How does a nanobody grip a site that mixes oily side chains with charges of both signs? This site, on an orphan bacterial protein, sets a hydrophobic stretch running from a helix into a loop beside a lysine and glutamates. A binder has to cover the nonpolar surface while leaving the charged groups a partner or access to water.

Target sequence: MNTLEINQKKVIETKALLLDIIKEPSRFKEDDRLRPALKSQNGLAKYTNIERGIASCTLNTLKSASEPLLVRGFTELDELRNSAKDTIESAILGDKATKSTRTGLRNKIDKLEAQLSTMQKSDFLLTVLITELRGELKKMAHSSDSSELRRAEYHRINRIIEAKLSYTLHGKT

Starting nanobody: QVQLVESGGALVQPGGSLRLSCAASGFSIRYFAMRWYRQAPGKEREWVAGMAGFDGSTSYEDSVKGRFTISRDDARNTVYLQMNSLKPEDTAVYYCNVKTSGSYWGQGTQVTVSS

The predicted pose of the binder on its target:
């Protein structure tokens, strides 16, 4: 890739990263390289990310490369930088408030315990249903019964499974 | 040499539709932000819509959101502005713009929305 293409990719992928942060800030709260990049325009220019194809450049290079690619040039990129910074800082502060207060911690524990309990019940019931269905599939595959008898058995088994699924879904409410 | 030629401007009734074209030469529109501006008589030129280079992401001035759509045809090297639900306040000369090593403008095309 030549210098022009490297700088174009820097602009394109930096914009994409900033939009990803704004959309899902929780994914980025633990990335220590992002804090200097979001803090200043020069930090954004120096930011590297090999996996995304983001190379370091001078701030003047970032500004000049942005102008032909972005509708509002570097101003657009800088506004995204500030928005990403604000969004990730708000997510971090929300986490700290939740973790730091005794009431906040108790509420989080209660929510997680309820979610875990619901997931464990669903997982167990679905595992039982899957095990039963696999058994009935094996019986059907080895059956020498007539087509009519196999259809009758299918309808009987299916009514039982539907009842068990209704109970599973009902228990979730 | 970079050149932009707008076309498609016309007289149209309120509520009508019009599609503007900006034919580009001397560069590939795929790699550059393409912009539409307009200038009403006695007013400053104002930005209307834009499309970023490469990813083609679009943006619009608030007064035209939902009514105007910018698009491009890379094979024809042409940018379009589809204008629906036209209002008298949309009356202006419409300009296409690109910034490469310099800033380039077309000659403009007149859109008049009048009963």
């Amino acid at each position: 890739m030549n210098t022009l293409e490297i700088n174009q990719k820097k602009v394109i992928e930096t914009k994409a990263l900033l939009l990803d942060i704004i959309k899902e800030p929780s994914r980025f709260k633990e990335d220590d390289r992002l804090r200097p990049a979001l803090k200043s325009q020069n930090g954004l220019a120096k930011y590297t990310n090999i996996e995304r194809g983001i190379a370091s450049c001078t701030l003047n290079t970032l500004k000049s490369a942005s102008e032909p690619l972005l509708v509002r040039g570097f101003t657009e990129l800088d506004e995204l930088r500030n928005s990403a910074k604000d969004t990730i800082e708000s997510a971090i502060l929300g986490d700290k408030a939740t973790k730091s207060t005794r009431t906040g911690l108790r509420n989080k524990i209660d929510k997680l315990e309820a979610q875990l309990s619901t997931m464990q019940k669903s997982d167990f019931l679905l595992t039982v249903l899957i095990t039963e269905l696999r058994g009935e599939l094996k019986k059907m595959a080895h059956s020498s019964d007539s087509s009519e008898l196999r259809r009758a058995e299918y309808h009987r088994i299916n009514r039982i499974i539907e009842a068990k699924l209704s109970y599973t879904l009902h228990g979730k409410t | 040499q970079v050149q932009l030629v707008e076309s498609g401007g016309a007289l149209v009734q309120p509520g009508g539709s019009l599609r503007l074209s900006c034919a580009a030469s001397g560069f590939s529109i795929r790699y550059f932000a393409m912009r539409w501006y307009r200038q009403a008589p006695g007013k400053e030129r104002e930005w209307v819509a834009g499309m970023a280079g490469f990813d083609g992401s679009t943006s619009y001035e608030d007064s035209v959101k939902g009514r105007f759509t910018i698009s491009r045809d890379d094979a024809r090297n042409t940018v379009y502005l589809q204008m629906n639900s036209l209002k008298p306040e949309d009356t202006a000369v419409y300009y296409c713009n690109v910034k490469t090593s310099g800033s380039y403008w077309g000659q403009g095309t007149q859109v008049t929305v009048s009963s």

Nothing here has been assayed: all structures and effects on binding are model predictions. Residues are numbered sequentially along each chain, not by an antibody scheme, and every substitution is in the binder.

## Trial 1

Before R35V and G50S go on an order sheet, are they predicted to hurt binding? Yes, badly. In the starting design, R35 of CDR1 hydrogen-bonds to the backbone of target E67, L70 and V71 and packs against V71, which G50 of CDR2 only grazes. Valine cannot make those bonds, a plausible cost, but the variant has no reliable pose and the two effects cannot be separated.

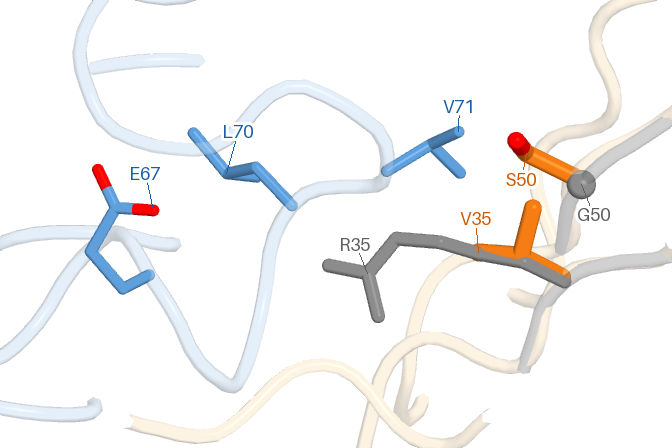
R35V and G50S on the earlier pose near target E67, L70 and V71, with old side chains gray, new ones orange and target residues blue. In every panel, a dashed line is a polar contact in that particular model; the text follows the consensus of the predictions, so the two can differ.

## Trial 2

Is predicted binding diminished with R35I and G50Y? Yes, diminished. Isoleucine also lacks arginine's hydrogen-bond donors, and tyrosine adds a ring beside target V71. With no dependable pose, either could be responsible.

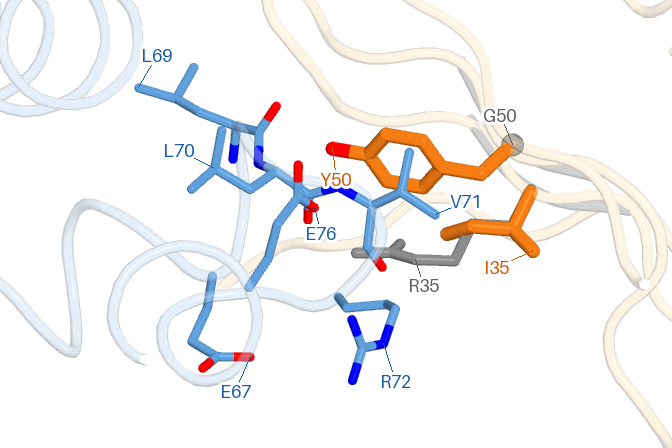
R35I and G50Y on the earlier pose near target E67, L70 and V71.

## Trial 3

Is the Y31L, R35K variant predicted to be a stronger binder? Yes, stronger, and it becomes the running best. Y31 in CDR1 only brushes target P68 and L69, whereas L31 packs against target F124, T127 and V128. K35 stays against target V71 without arginine's backbone bonds, so those are evidently dispensable. Binder F54 gains contact with target K15 and L70, while binder G53 loses its backbone bond to L69. Added packing may explain the gain, but neither substitution can claim it alone.

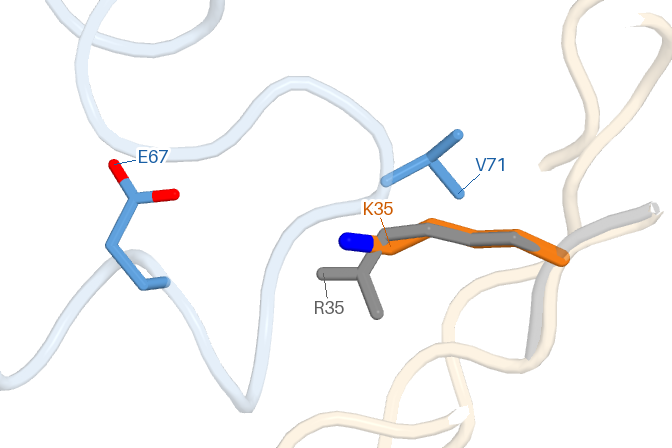
R35K near target E67 and V71, with the old binder laid onto the new pose.

## Trial 4

What is the computed verdict on T100R? Neutral, so the running best stands. Threonine and arginine at this CDR3 position both make only glancing contact with target P68.

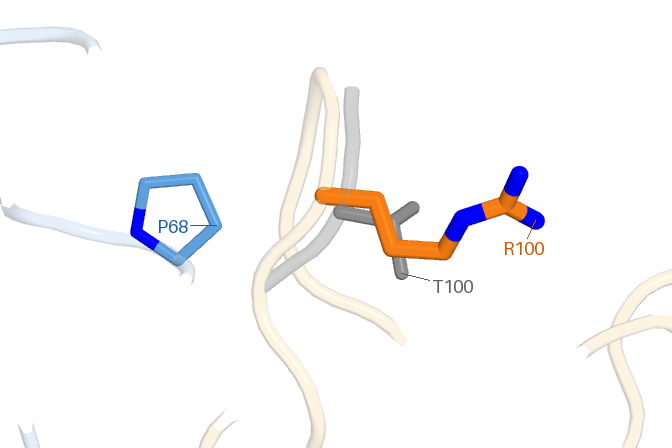
T100R beside target P68.

## Trial 5

Do S59G and T100D reduce predicted binding? Yes, they reduce it. In CDR2, position 59 loses a faint contact with target R72 and keeps one with V71, while D100 skims target P68 as threonine does. Binder K35 even gains a bond to the target's V71 backbone. These contacts do not explain the decline.

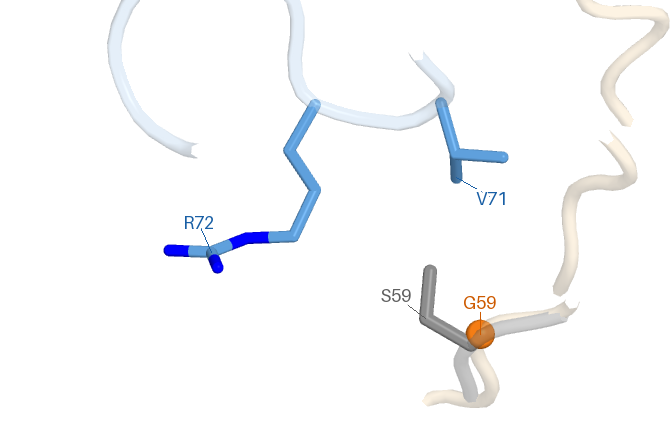
S59G near target V71 and R72.

## Trial 6

Would ordering A33T with K99M be expected to harm binding? Yes, severely, and no credible pose emerges. A33 in CDR1 makes a backbone-to-backbone hydrogen bond with target P68 and nestles against L70 and V71, where branched threonine may not fit. Methionine also removes the CDR3 positive charge lying against target E67, so the blame is unresolved.

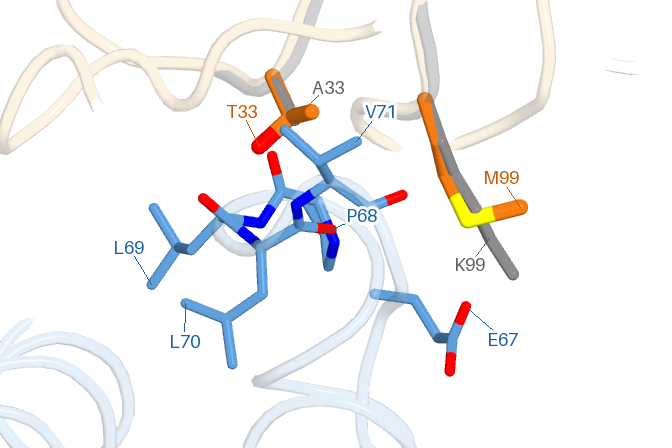
A33T and K99M on the earlier pose along target E67 to V71.

## Trial 7

Does modelled binding diminish with L31F and F54Y? Yes, it does. The pose shifts, and F31 merely brushes target P68 and L69, giving up leucine's packing. F54 in CDR2 contacts target I12, K15, L69, L70 and F124; tyrosine keeps I12 and L69 and hydrogen-bonds to Q8. Binder G53 regains its bond to target L69, but the added bonds apparently cannot repay the lost packing.

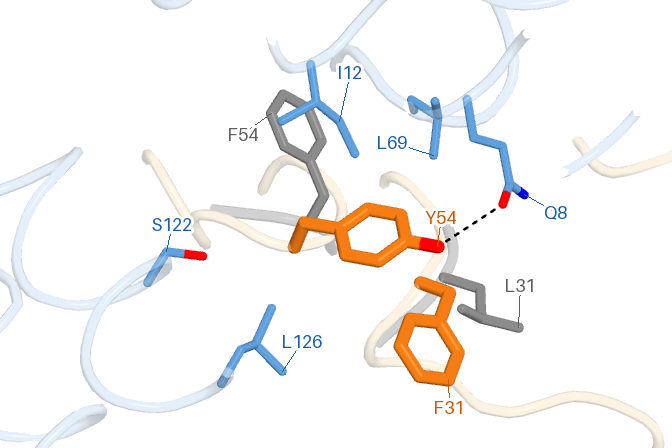
L31F and F54Y near target Q8, I12 and L69, with the old binder laid onto the new pose.

## Trial 8

Do F54Y and K99A make a stronger binder in the model? No, a weaker one. A99 still touches target E67, but Y54 retains only target I12. Binder D55 loses its salt bridge to target K15, and binder S57 loses its hydrogen bond to the same lysine. This pairing cannot show what K99A contributes.

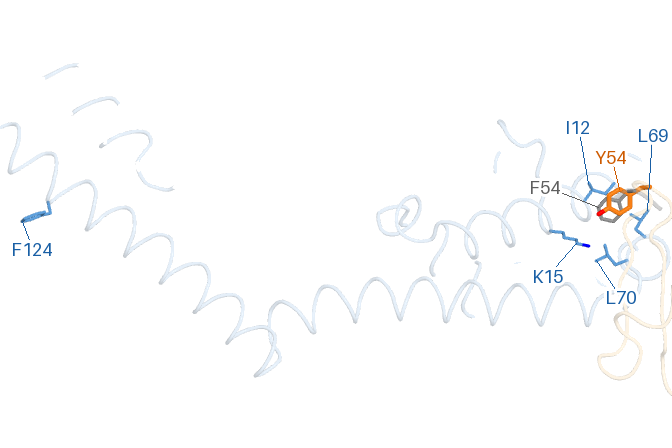
F54Y among target I12, K15, L69, L70 and F124.

## Trial 9

And the predicted verdict on F54Y alone? Detrimental. Y54 again keeps only target I12, and both links to target K15 vanish, although framework W47 picks up target R72. Tyrosine is therefore enough to cause these losses. Its hydroxyl probably suits this largely nonpolar spot poorly, unsettling the neighboring CDR2 contacts.

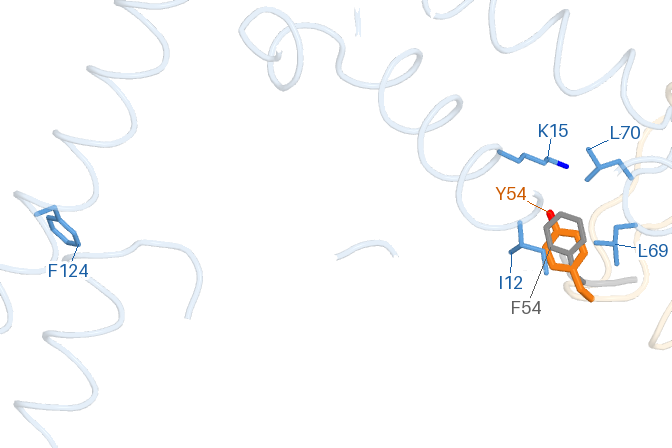
F54Y on its own, near target I12, K15, L69 and L70.

## Trial 10

Is F32L expected to reduce binding? No, it increases it, and joins the running best. Both side chains at this CDR1 position pack against target P68, but the pose shifts and binder L31 now rests on target L69. The smaller leucine may let the loop settle more comfortably.

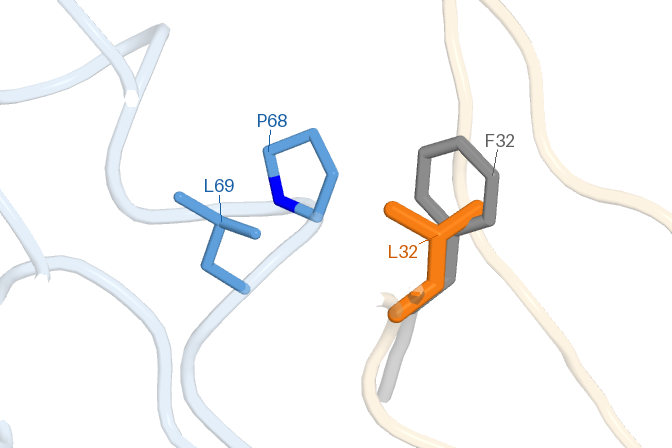
F32L beside target P68 and L69.

## Trial 11

Before anyone orders L31G with K99L, does the model expect binding to suffer? Yes, it suffers. Glycine gives up the packing on target L69. L99 touches target E67 and P68 but cannot form the salt bridge that K99 makes with E67 in the running best. Either loss could matter, and a new bond from binder K35 to the target's V71 backbone does not rescue the variant.

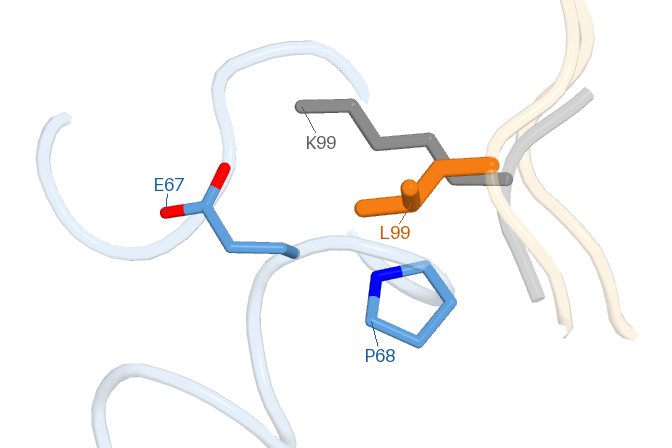
K99L beside target E67 and P68.

## Trial 12

Is binding predicted to diminish with D55N and S57R? Yes, sharply, with no trustworthy pose. D55 and S57 of CDR2 both hold target K15. Removing the acid and adding a positive charge near that lysine probably turns attraction into repulsion.

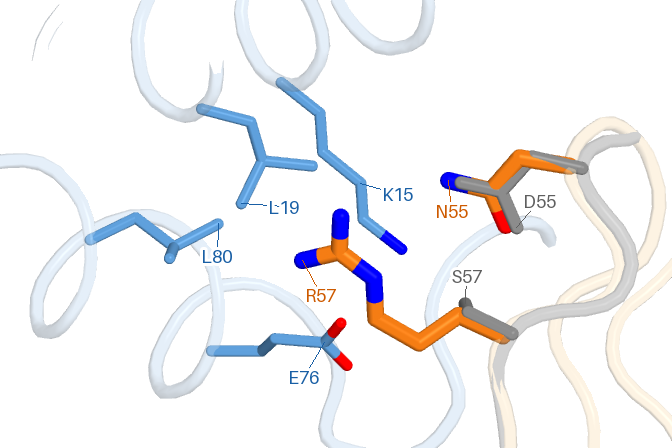
D55N and S57R on the earlier pose near target K15 and E76.

## Trial 13

Is K99R a stronger binder by prediction? No, it binds about as well and is not kept. Arginine lies against target E67 without lysine's salt bridge, suggesting that a nearby positive charge may be enough.

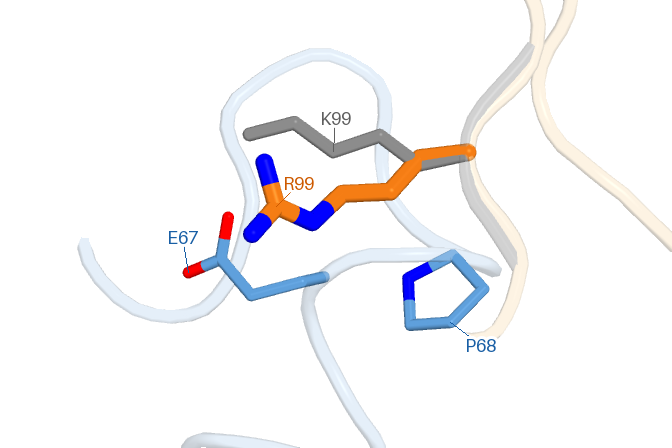
K99R near target E67 and P68, with the old binder laid onto the new pose.

## Trial 14

The modelled verdict on A33G? Highly detrimental, leaving no reliable pose. Glycine removes the methyl group that packs against target L70 and V71, and may loosen the backbone that bonds to target P68. One carbon seems to matter greatly here.

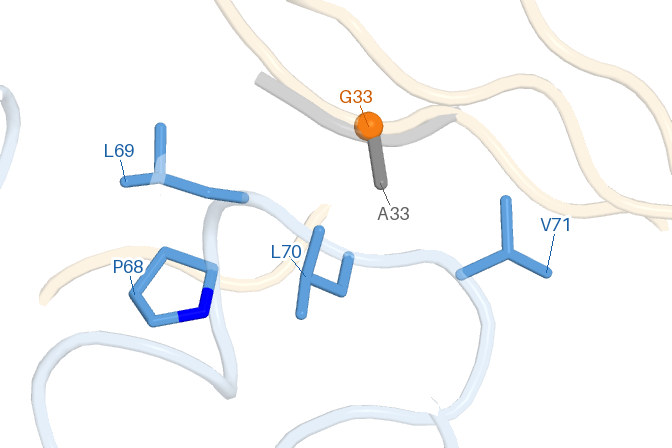
A33G on the earlier pose beside target P68 to V71.

## Trial 15

Does L32D lower computed binding? Yes, greatly. Where leucine packs against target P68, aspartate hardly reaches P68 or L69. The pose shifts and binder A33 loses target L70, though binder K35 gains a bond to the V71 backbone. A charged group is presumably a poor cover for proline's nonpolar ring.

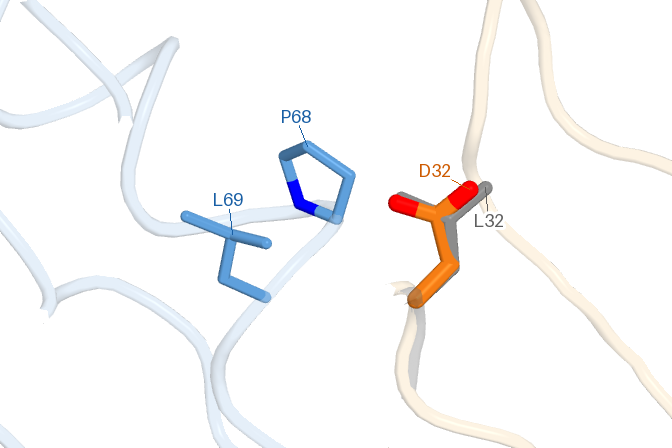
L32D near target P68 and L69, with the old binder laid onto the new pose.

## Trial 16

If A52E goes on the order sheet, is it predicted to hurt binding? No, it helps, and is carried forward. A52 in CDR2 scarcely touches target L69 and V71. Glutamate forms a salt bridge with target K15, packs against L70 and V71, and hydrogen-bonds to the V71 backbone. These gains appear to outweigh the like charge of nearby target E76 and binder L31's lost packing on L69.

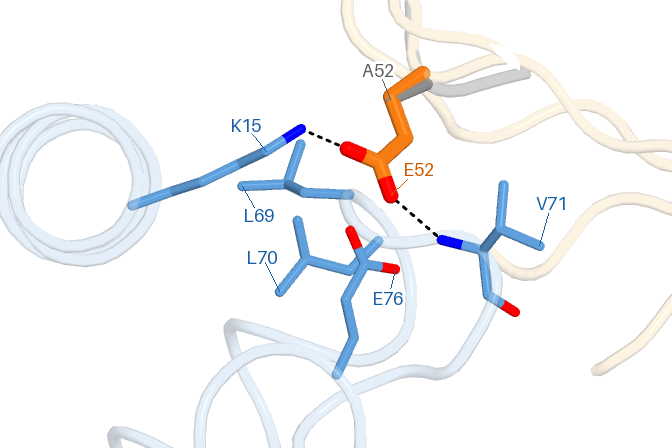
A52E among target K15, L70, V71 and E76.

## Trial 17

Is expected binding diminished with K35W and F54Y? Yes, drastically, and no convincing pose remains. Tryptophan may crowd target V71, where lysine packs, while tyrosine disturbs the position covering target I12, K15, L69 and L70. F54Y is already unfavorable on an earlier design, so tryptophan's share is uncertain.

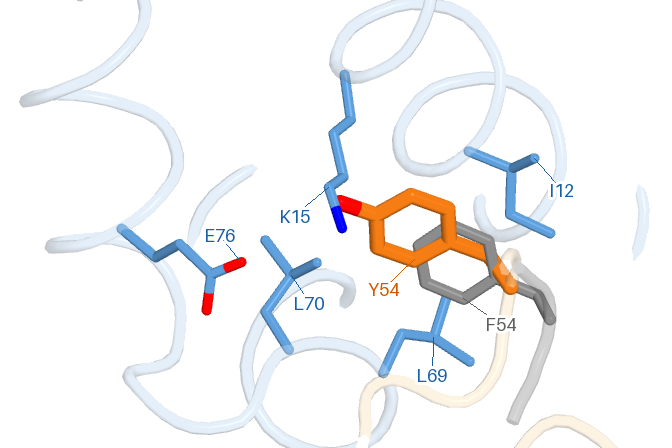
F54Y on the earlier pose near target I12, K15, L69 and L70.

## What the target wants

The best design overall carries Y31L, F32L, R35K and A52E. It is predicted to bind far better than the start, with a confidently modelled interface.

Final nanobody: QVQLVESGGALVQPGGSLRLSCAASGFSIRLLAMKWYRQAPGKEREWVAGMEGFDGSTSYEDSVKGRFTISRDDARNTVYLQMNSLKPEDTAVYYCNVKTSGSYWGQGTQVTVSS

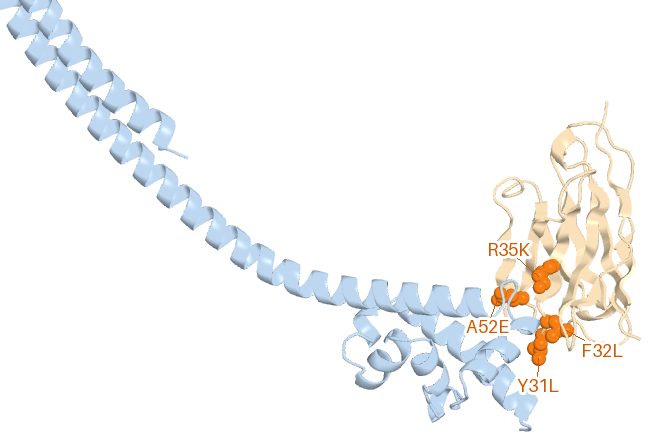
The final complex, with the target pale blue, the binder pale orange and side chains that differ from the start as orange spheres.

The predictions favor close nonpolar cover over target P68 to V71: leucine at binder position 32, alanine at 33 with its backbone bond to P68, and phenylalanine at 54, which also reaches target I12. Framework W47, never varied, and K35 rest on target V71. Position 35 seems to prefer a long, flexible, positive side chain, though its substitutions all come in pairs. The case for L31 is similarly indirect.

Around that core, the predictions favor complementary charge: binder E52 and D55, helped by S57, for target K15, and lysine or arginine at binder position 99 for target E67. They disfavor glycine at 33, aspartate at 32, tyrosine at 54, and trading acid for positive charge beside target K15. An extra hydrogen bond is no guarantee of better predicted binding, especially when packing is lost to gain it.